Side-chain changes in a nanobody designed against glutaredoxin MT3292

The target was Glutaredoxin.1/MT3292 from Actinomycetes, possibly a single domain of the full protein.

Target sequence: MGEREVVVYWRPGCPFCWRLRTGLRRRGLPTKEVNIWSDPDAAAVVRSVAGGHETVPTVVVGDLAMVNPTAGQVVNAVRAHAPELLARSSNGGWWTVLRSRLGAR

Starting nanobody: QVQLVETGGGLVQPGGSLRLSCTASGFKLYRYISTWYRQAPGKQRELVAVILGEDGKTNYTDSVRGRFTISRDNTKNMVYLQMNSLKPEDTAVYYCNVVHSKSWGQGTQVTVSS

This is the structural model for those sequences.
Amino acid sequence: MGEREVVVYWRPGCPFCWRLRTGLRRRGLPTKEVNIWSDPDAAAVVRSVAGGHETVPTVVVGDLAMVNPTAGQVVNAVRAHAPELLARSSNGGWWTVLRSRLGAR
Amino acid sequence: QVQLVETGGGLVQPGGSLRLSCTASGFKLYRYISTWYRQAPGKQRELVAVILGEDGKTNYTDSVRGRFTISRDNTKNMVYLQMNSLKPEDTAVYYCNVVHSKSWGQGTQVTVSS
């Protein structure tokens, strides 16, 4: 619990989930992926932040929940709320270049 | 050594009130989305209430909406559940947690009985 994470709630067969996970992977952002079909507590959390529905993908970063965000929206939220995750994931030229192009602060 | 400790449970009559408290050690609750769950004997654990950190927005399961209020005191690193108009079906062990934590405290027993 000492480190914050980008938590991505997903389910099998979800095309929006694949799109988001691919987009985050391309940007080198480390995430923890949680399959809500195998985790009833997680499914309940998604329902609580998504208007009673199990809308996925849903992303939690620390104290922020985002329903069906784009990869760009997730990166912007990480920059604002947990910028250490951008620095920690950057151990090569690719991530450093991505941070510069996205206006990392 | 992350720990969550729930307190404030007890025996009350229908229509009564209780205030549950959640204290965390090893991390700051306001950095996470805080939750209350409950589990009655023989039932699956169910989410009762959630409070988001940034804007303080709250949500509740339908069976407690209007009767329970989740709140937070960041200076004391505490989250509360104010439970009013209690009913026998609210009888359960209540647990606090934060989103994505797999660690559960012992919970606090709430019993609503005449």

The site took in the target's N-terminal segment from Met1 to Val7, a helix running through Asp41 and Ser48, and a strand and loop from Val60 to Asp63. The nanobody's CDR1 and CDR3 lay against the N-terminal segment, its framework and CDR2 met the helix, and CDR1 and CDR2 both reached the loop. Residues are numbered sequentially along each chain, without an antibody scheme. All structures and binding effects described here were predicted by computation, and none was measured in an experiment.

Mutant 1. Gly53Arg, in CDR2, gave a poorer predicted binder than the starting design. Gly53 had formed a backbone-to-backbone hydrogen bond with the target's Asp63. The mutant could not be placed reliably on the target, so its contacts were unknown, but a long side chain may have hindered the close approach that glycine allowed.

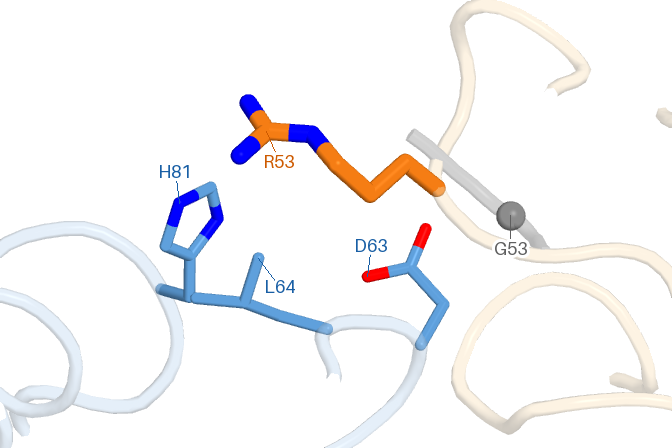
Gly53Arg is shown with the old residue in gray, the new one in orange, and target residues Asp63, Leu64 and His81 in blue. Here and below, any dashes link polar atoms that lie close in one sampled model; the description keeps to bonds found in a majority of the models.

Mutant 2. Val50Leu, also in CDR2, raised predicted affinity. Valine had rested against Ser48 of the target helix, while leucine reached Val49 as well. The extra carbon probably buried more nonpolar surface, outweighing a new like-charge approach between the binder's Glu54 and the target's Asp63. This became the best design so far.

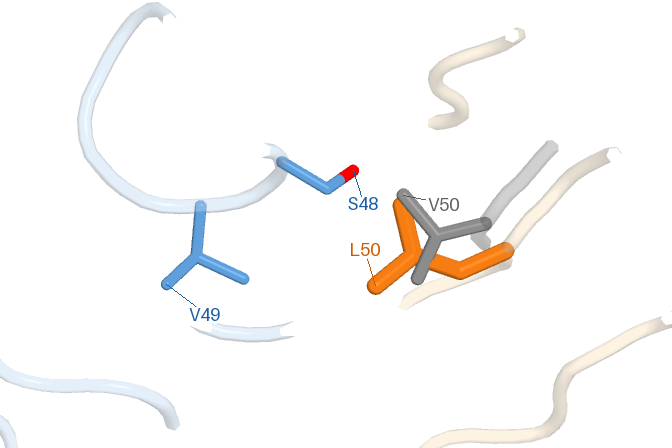
Val50Leu is shown beside target residues Ser48 and Val49.

Mutant 3. His100Gln, in CDR3, brought a large predicted gain. Histidine had only grazed the target. Glutamine lay against target residues Met1, Arg4 and Glu5 and hydrogen-bonded to the backbones of Glu3 and Glu5 and the side chain of Glu5, while its own backbone bonded to the target's Lys32. A flexible amide can both donate and accept hydrogen bonds, which likely suited this exposed stretch of backbone. Although the binder's Glu54 lost a hydrogen bond to the target's His81, the substitution was carried forward.

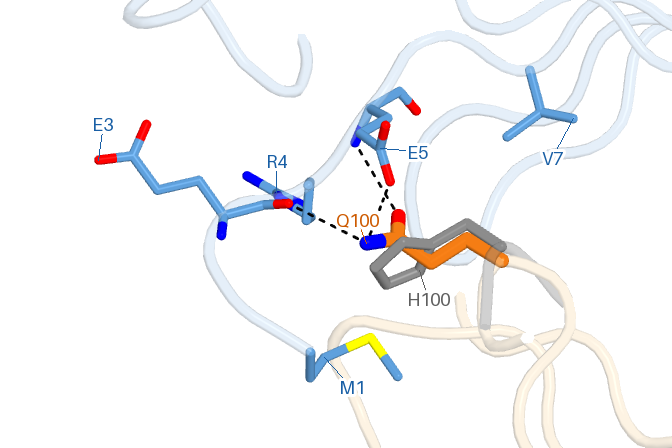
His100Gln is shown with target residues Met1, Glu3, Arg4, Glu5 and Val7.

Mutant 4. Lys28Ile and Arg31Gln in CDR1, with Ser101Asn in CDR3, left predicted affinity about the same. Position 28 had no lasting target contact in either form, and position 101 lost only a faint one. Gln31 gave up a salt bridge to the target's Glu84 but also removed a positive charge beside the target's Arg4, changes that may have cancelled. None of the three was kept.

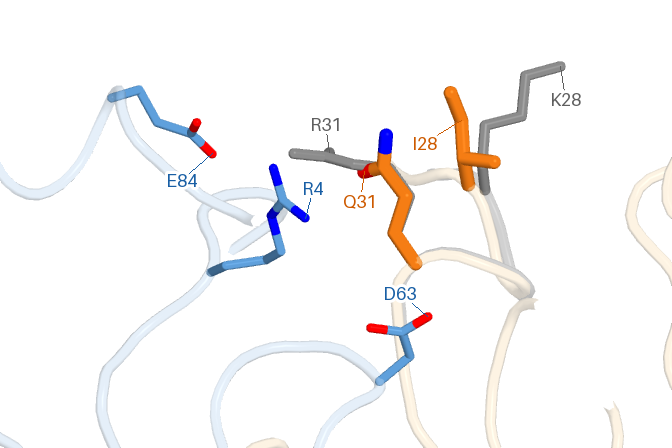
Arg31Gln and Lys28Ile are shown with target residues Arg4, Asp63 and Glu84.

Mutant 5. Arg31Gln alone made no appreciable difference to predicted binding and was set aside. Its backbone hydrogen bond with the target's Asp63 survived, while the attraction to Glu84 and the contact with Arg4 disappeared. The arginine side chain thus seemed to offer little net benefit.

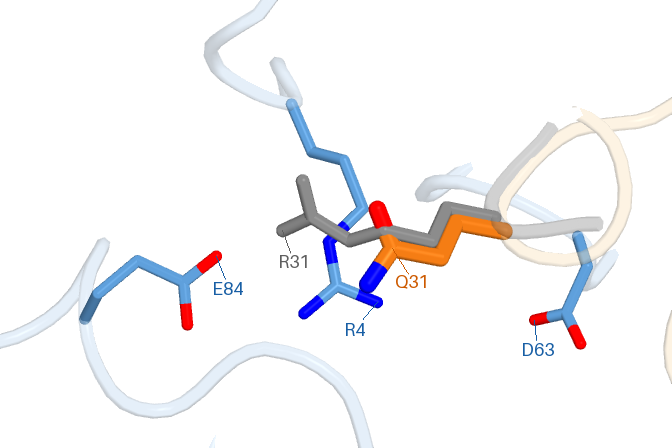
Arg31Gln is shown near target residues Arg4, Asp63 and Glu84.

Mutant 6. With Tyr32Thr, in CDR1, predicted affinity was essentially unchanged. Tyrosine had leaned on the target's Met1 and Arg4 and hydrogen-bonded to the backbone of Gly2, whereas threonine hardly reached the target. The binder's Ile33 and Gln100 each lost a hydrogen bond too, but new packing of its Phe27 and Arg31 on the target's N-terminal segment may have compensated. Tyrosine stayed.

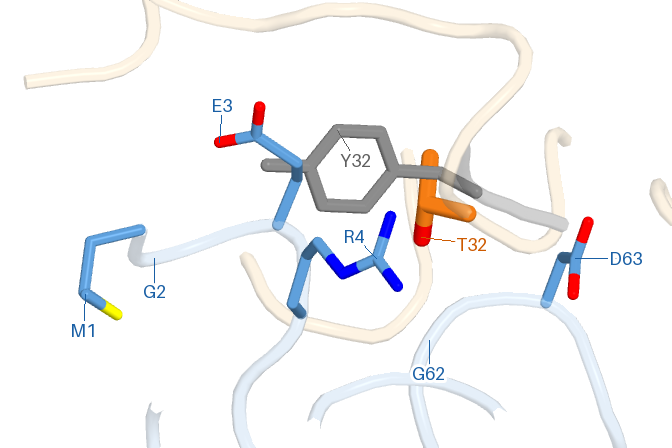
Tyr32Thr is shown with target residues Met1 to Arg4, Gly62 and Asp63.

Mutant 7. Ile33Pro, in CDR1, caused a large predicted loss and was dropped. Isoleucine had sat against the target's Val60 and Asp63 and shared a backbone hydrogen bond with Gly62. No dependable complex emerged for the mutant. Proline lacks an amide hydrogen and restricts the backbone, so it could have spoiled both the bond and the packing.

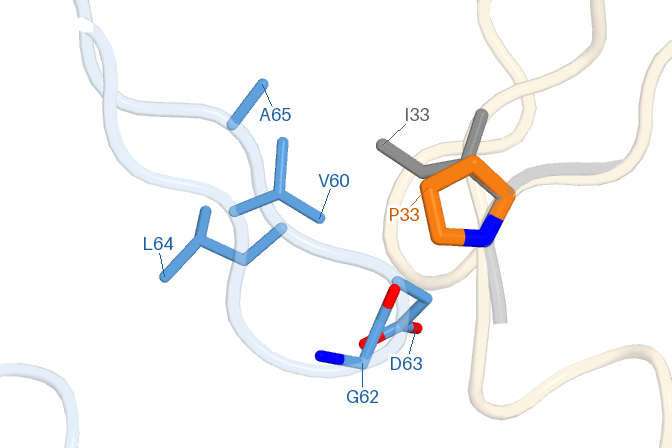
Ile33Pro is laid onto the earlier design's pose, beside target residues Val60 and Gly62 to Ala65.

Mutant 8. Glu54Lys and Asp55Glu in CDR2, with Ser101Asn in CDR3, made a better predicted binder. Glu54 had bonded through its backbone to the target's Asp63, which Lys54 only brushed, and position 55 remained without stable contact. Asn101 now packed against the target's Met1, and the binder's Gln100 gained contact with the target's Val7 while losing its bond to Lys32. A positive charge near the acidic Asp63 may have helped, but no single substitution could be credited. All three entered the best design so far.

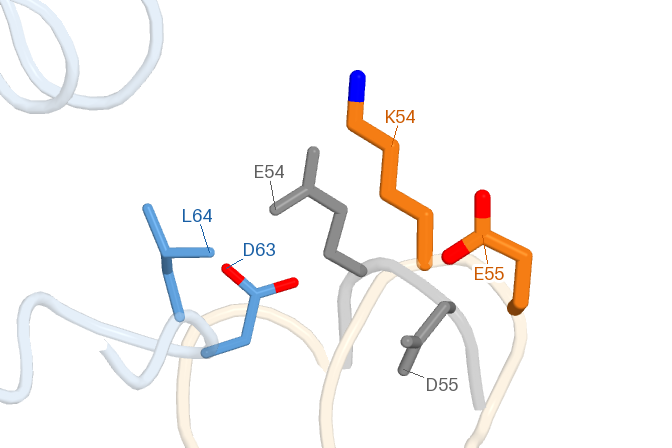
Glu54Lys and Asp55Glu are shown with target residues Asp63 and Leu64.

Mutant 9. Tyr32Ser lowered predicted affinity and was discarded. Serine gave up the tyrosine's hold on the target's N-terminal segment. The binder's Arg31 and Ile33 also lost their backbone bonds to the target's Asp63 and Gly62, and the salt bridge to Glu84 broke. Since threonine had been tolerated, albeit in an earlier design, this wider loosening of CDR1 was a likelier cause than loss of the ring alone.

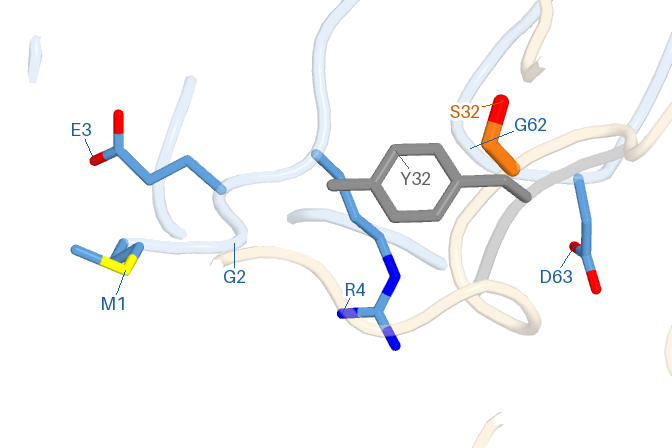
Tyr32Ser is shown with target residues Met1 to Arg4, Gly62 and Asp63.

Mutant 10. Arg31Gln, now made in the updated design, was again neutral for predicted binding. The backbone bond to the target's Asp63 persisted without the side-chain contacts to Arg4 and Glu84, consistent with attraction and repulsion having roughly balanced. Arginine remained.

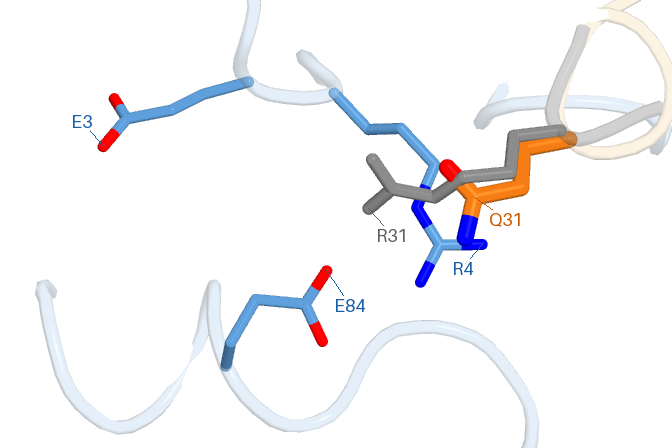
Arg31Gln is shown beside target residues Glu3, Arg4 and Glu84.

Mutant 11. Val98Ile, in CDR3, produced neither a predicted gain nor a loss, and was not adopted. Valine's contact with the target's Met1 vanished, as did those of the binder's Phe27 and Tyr32. Chain ends are often mobile, so packing against this one may have been worth little.

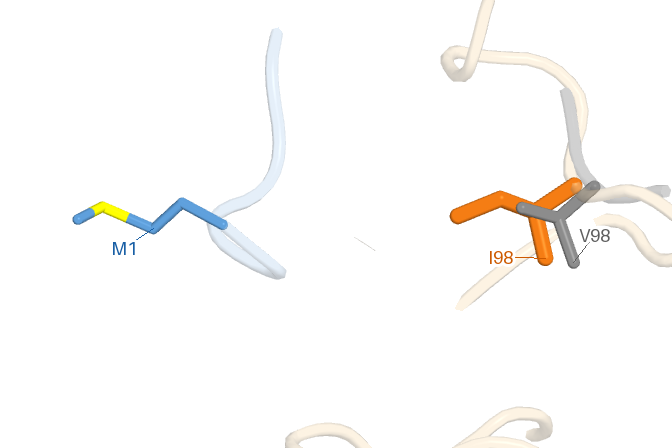
Val98Ile is shown with target residue Met1.

Mutant 12. Ile33Tyr gave a much poorer predicted binder, so isoleucine was retained. The mutant had no trustworthy placement on the target. Tyrosine keeps the amide hydrogen that proline lacks, which pointed to side-chain shape: the space beside the target's Val60 and Asp63 probably fitted a branched aliphatic group but not a bulky ring.

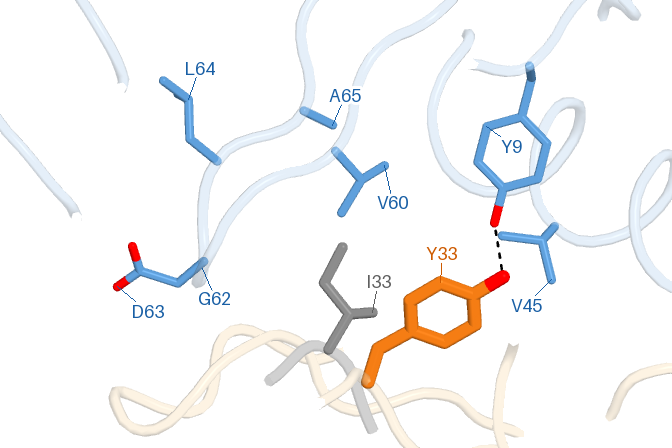
Ile33Tyr is shown among target residues Tyr9, Val45, Val60 and Gly62 to Ala65.

Mutant 13. After Arg31His, predicted affinity stayed about level. Like glutamine, histidine preserved the backbone bond to the target's Asp63 while shedding the charge interactions with Arg4 and Glu84. This again suggested that the backbone mattered more here than the side chain. The substitution was not kept.

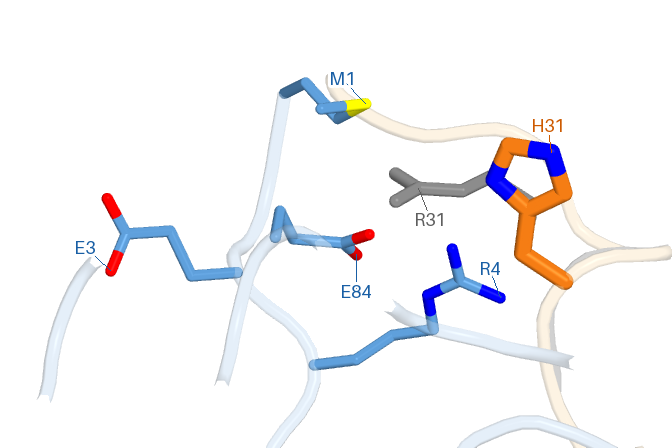
Arg31His is shown with target residues Met1, Glu3, Arg4 and Glu84.

Mutant 14. Phe27Tyr, in CDR1, was a comparable predicted binder to the best design so far and did not replace it. With a hydroxyl added, the ring no longer rested on the target's Met1, nor did the binder's Tyr32 and Val98. The binder's Asn59 gained a hydrogen bond to the target's Ser48. Once more, these Met1 contacts looked dispensable.

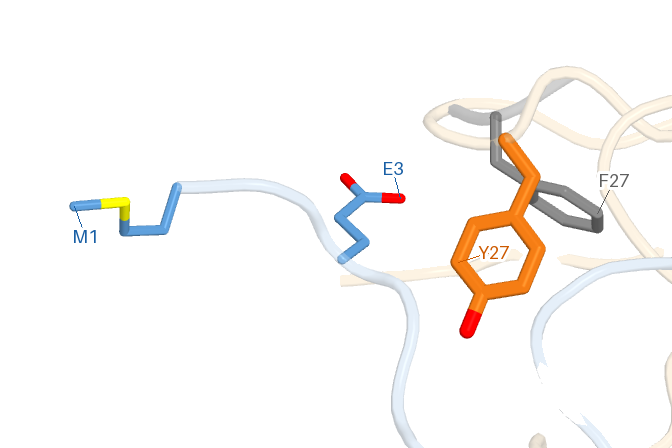
Phe27Tyr is shown near target residues Met1 and Glu3.

Mutant 15. Tyr32Asp in CDR1, with Leu52Asp and Asn59Leu in CDR2, sharply lowered predicted affinity, and the set was dropped. Tyr32 had held the target's N-terminal segment, Leu52 had skimmed its Asp63, and Asn59 had hydrogen-bonded to the backbone of its Ser48. The mutant's binding arrangement was uncertain. Two new carboxylates near an acidic loop and the removal of a bonding amide were plausible causes, but their effects could not be separated.

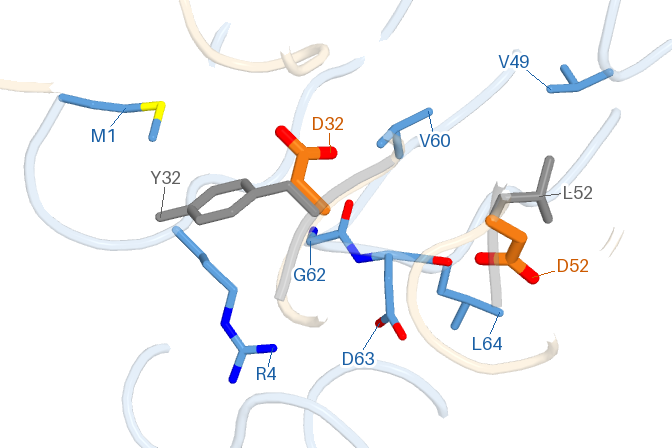
Tyr32Asp and Leu52Asp are laid onto the earlier design's pose, with target residues including Met1, Arg4, Val49 and Asp63.

Mutant 16. Leu50Lys led to a large predicted loss and was rejected. Leucine had lain against the target's Ser48, while the mutant could not be positioned with confidence. Together with the gain from valine to leucine, this suggested a sheltered nonpolar position where burying a charge was costly.

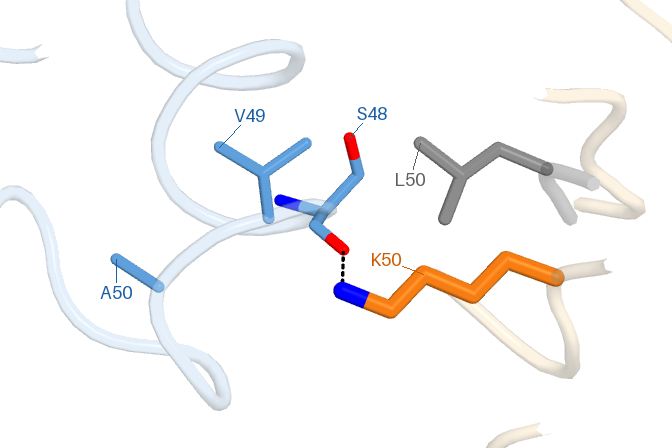
Leu50Lys is shown beside target residues Ser48, Val49 and Ala50.

Mutant 17. Phe27Leu and Arg31Gln in CDR1, with Lys102Asn in CDR3, scarcely changed predicted affinity and were not retained. Leu27 made only glancing contact with the target's Met1, and the salt bridges to the target's Glu84 and Asp39 both disappeared. Exposed salt bridges often contribute little, and added hydrogen bonds from the binder's Asn59 and Gln100 may have offset any cost.

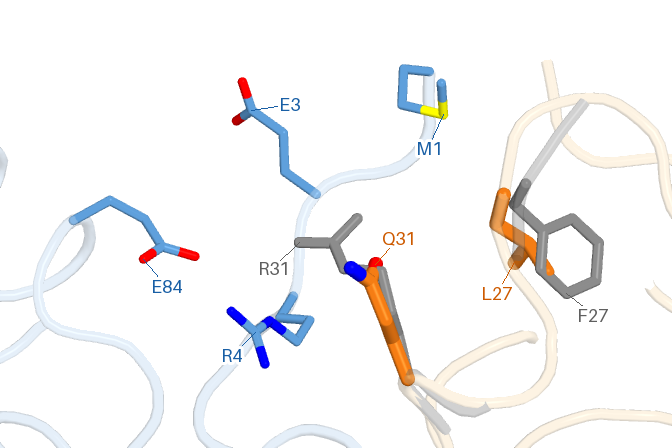
Arg31Gln and Phe27Leu are shown with target residues Met1, Glu3, Arg4 and Glu84.

The best design overall was mutant 8, which carried Val50Leu, Glu54Lys, Asp55Glu, His100Gln and Ser101Asn. It was a far better predicted binder than the start, and its interface was modelled with confidence.

Final nanobody: QVQLVETGGGLVQPGGSLRLSCTASGFKLYRYISTWYRQAPGKQRELVALILGKEGKTNYTDSVRGRFTISRDNTKNMVYLQMNSLKPEDTAVYYCNVVQNKSWGQGTQVTVSS

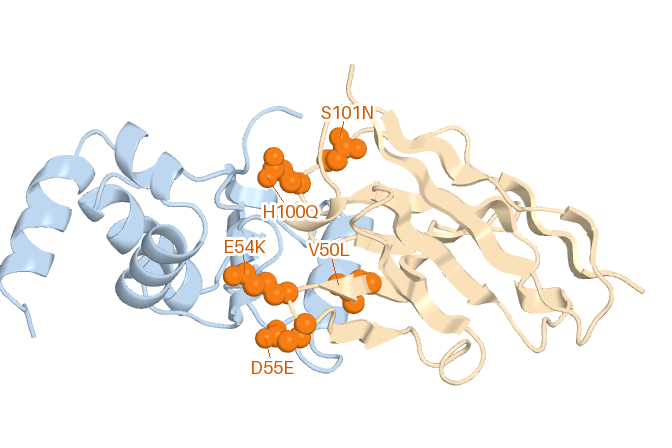
The whole final complex is shown with the target in pale blue, the binder in pale orange, and side chains that differ from the start as orange spheres.

The predictions favored a binder with glutamine at 100 to hydrogen-bond along the target's N-terminal segment, leucine at 50 against the helix, and isoleucine at 33 and glycine at 53 beside the Asp63 loop. Lys54, Glu55 and Asn101 were favored as a group. The binder's Tyr37, Arg45, Leu47, Val99 and Trp104 also met the helix, though their importance went untested. Binder positions 27, 28, 31, 98 and 102 tolerated the substitutions tried, and position 32 accepted threonine but fared worse with serine. The predictions argued against proline or a bulky ring at 33, lysine at 50, arginine at 53, and the combination of aspartates at 32 and 52 with leucine at 59.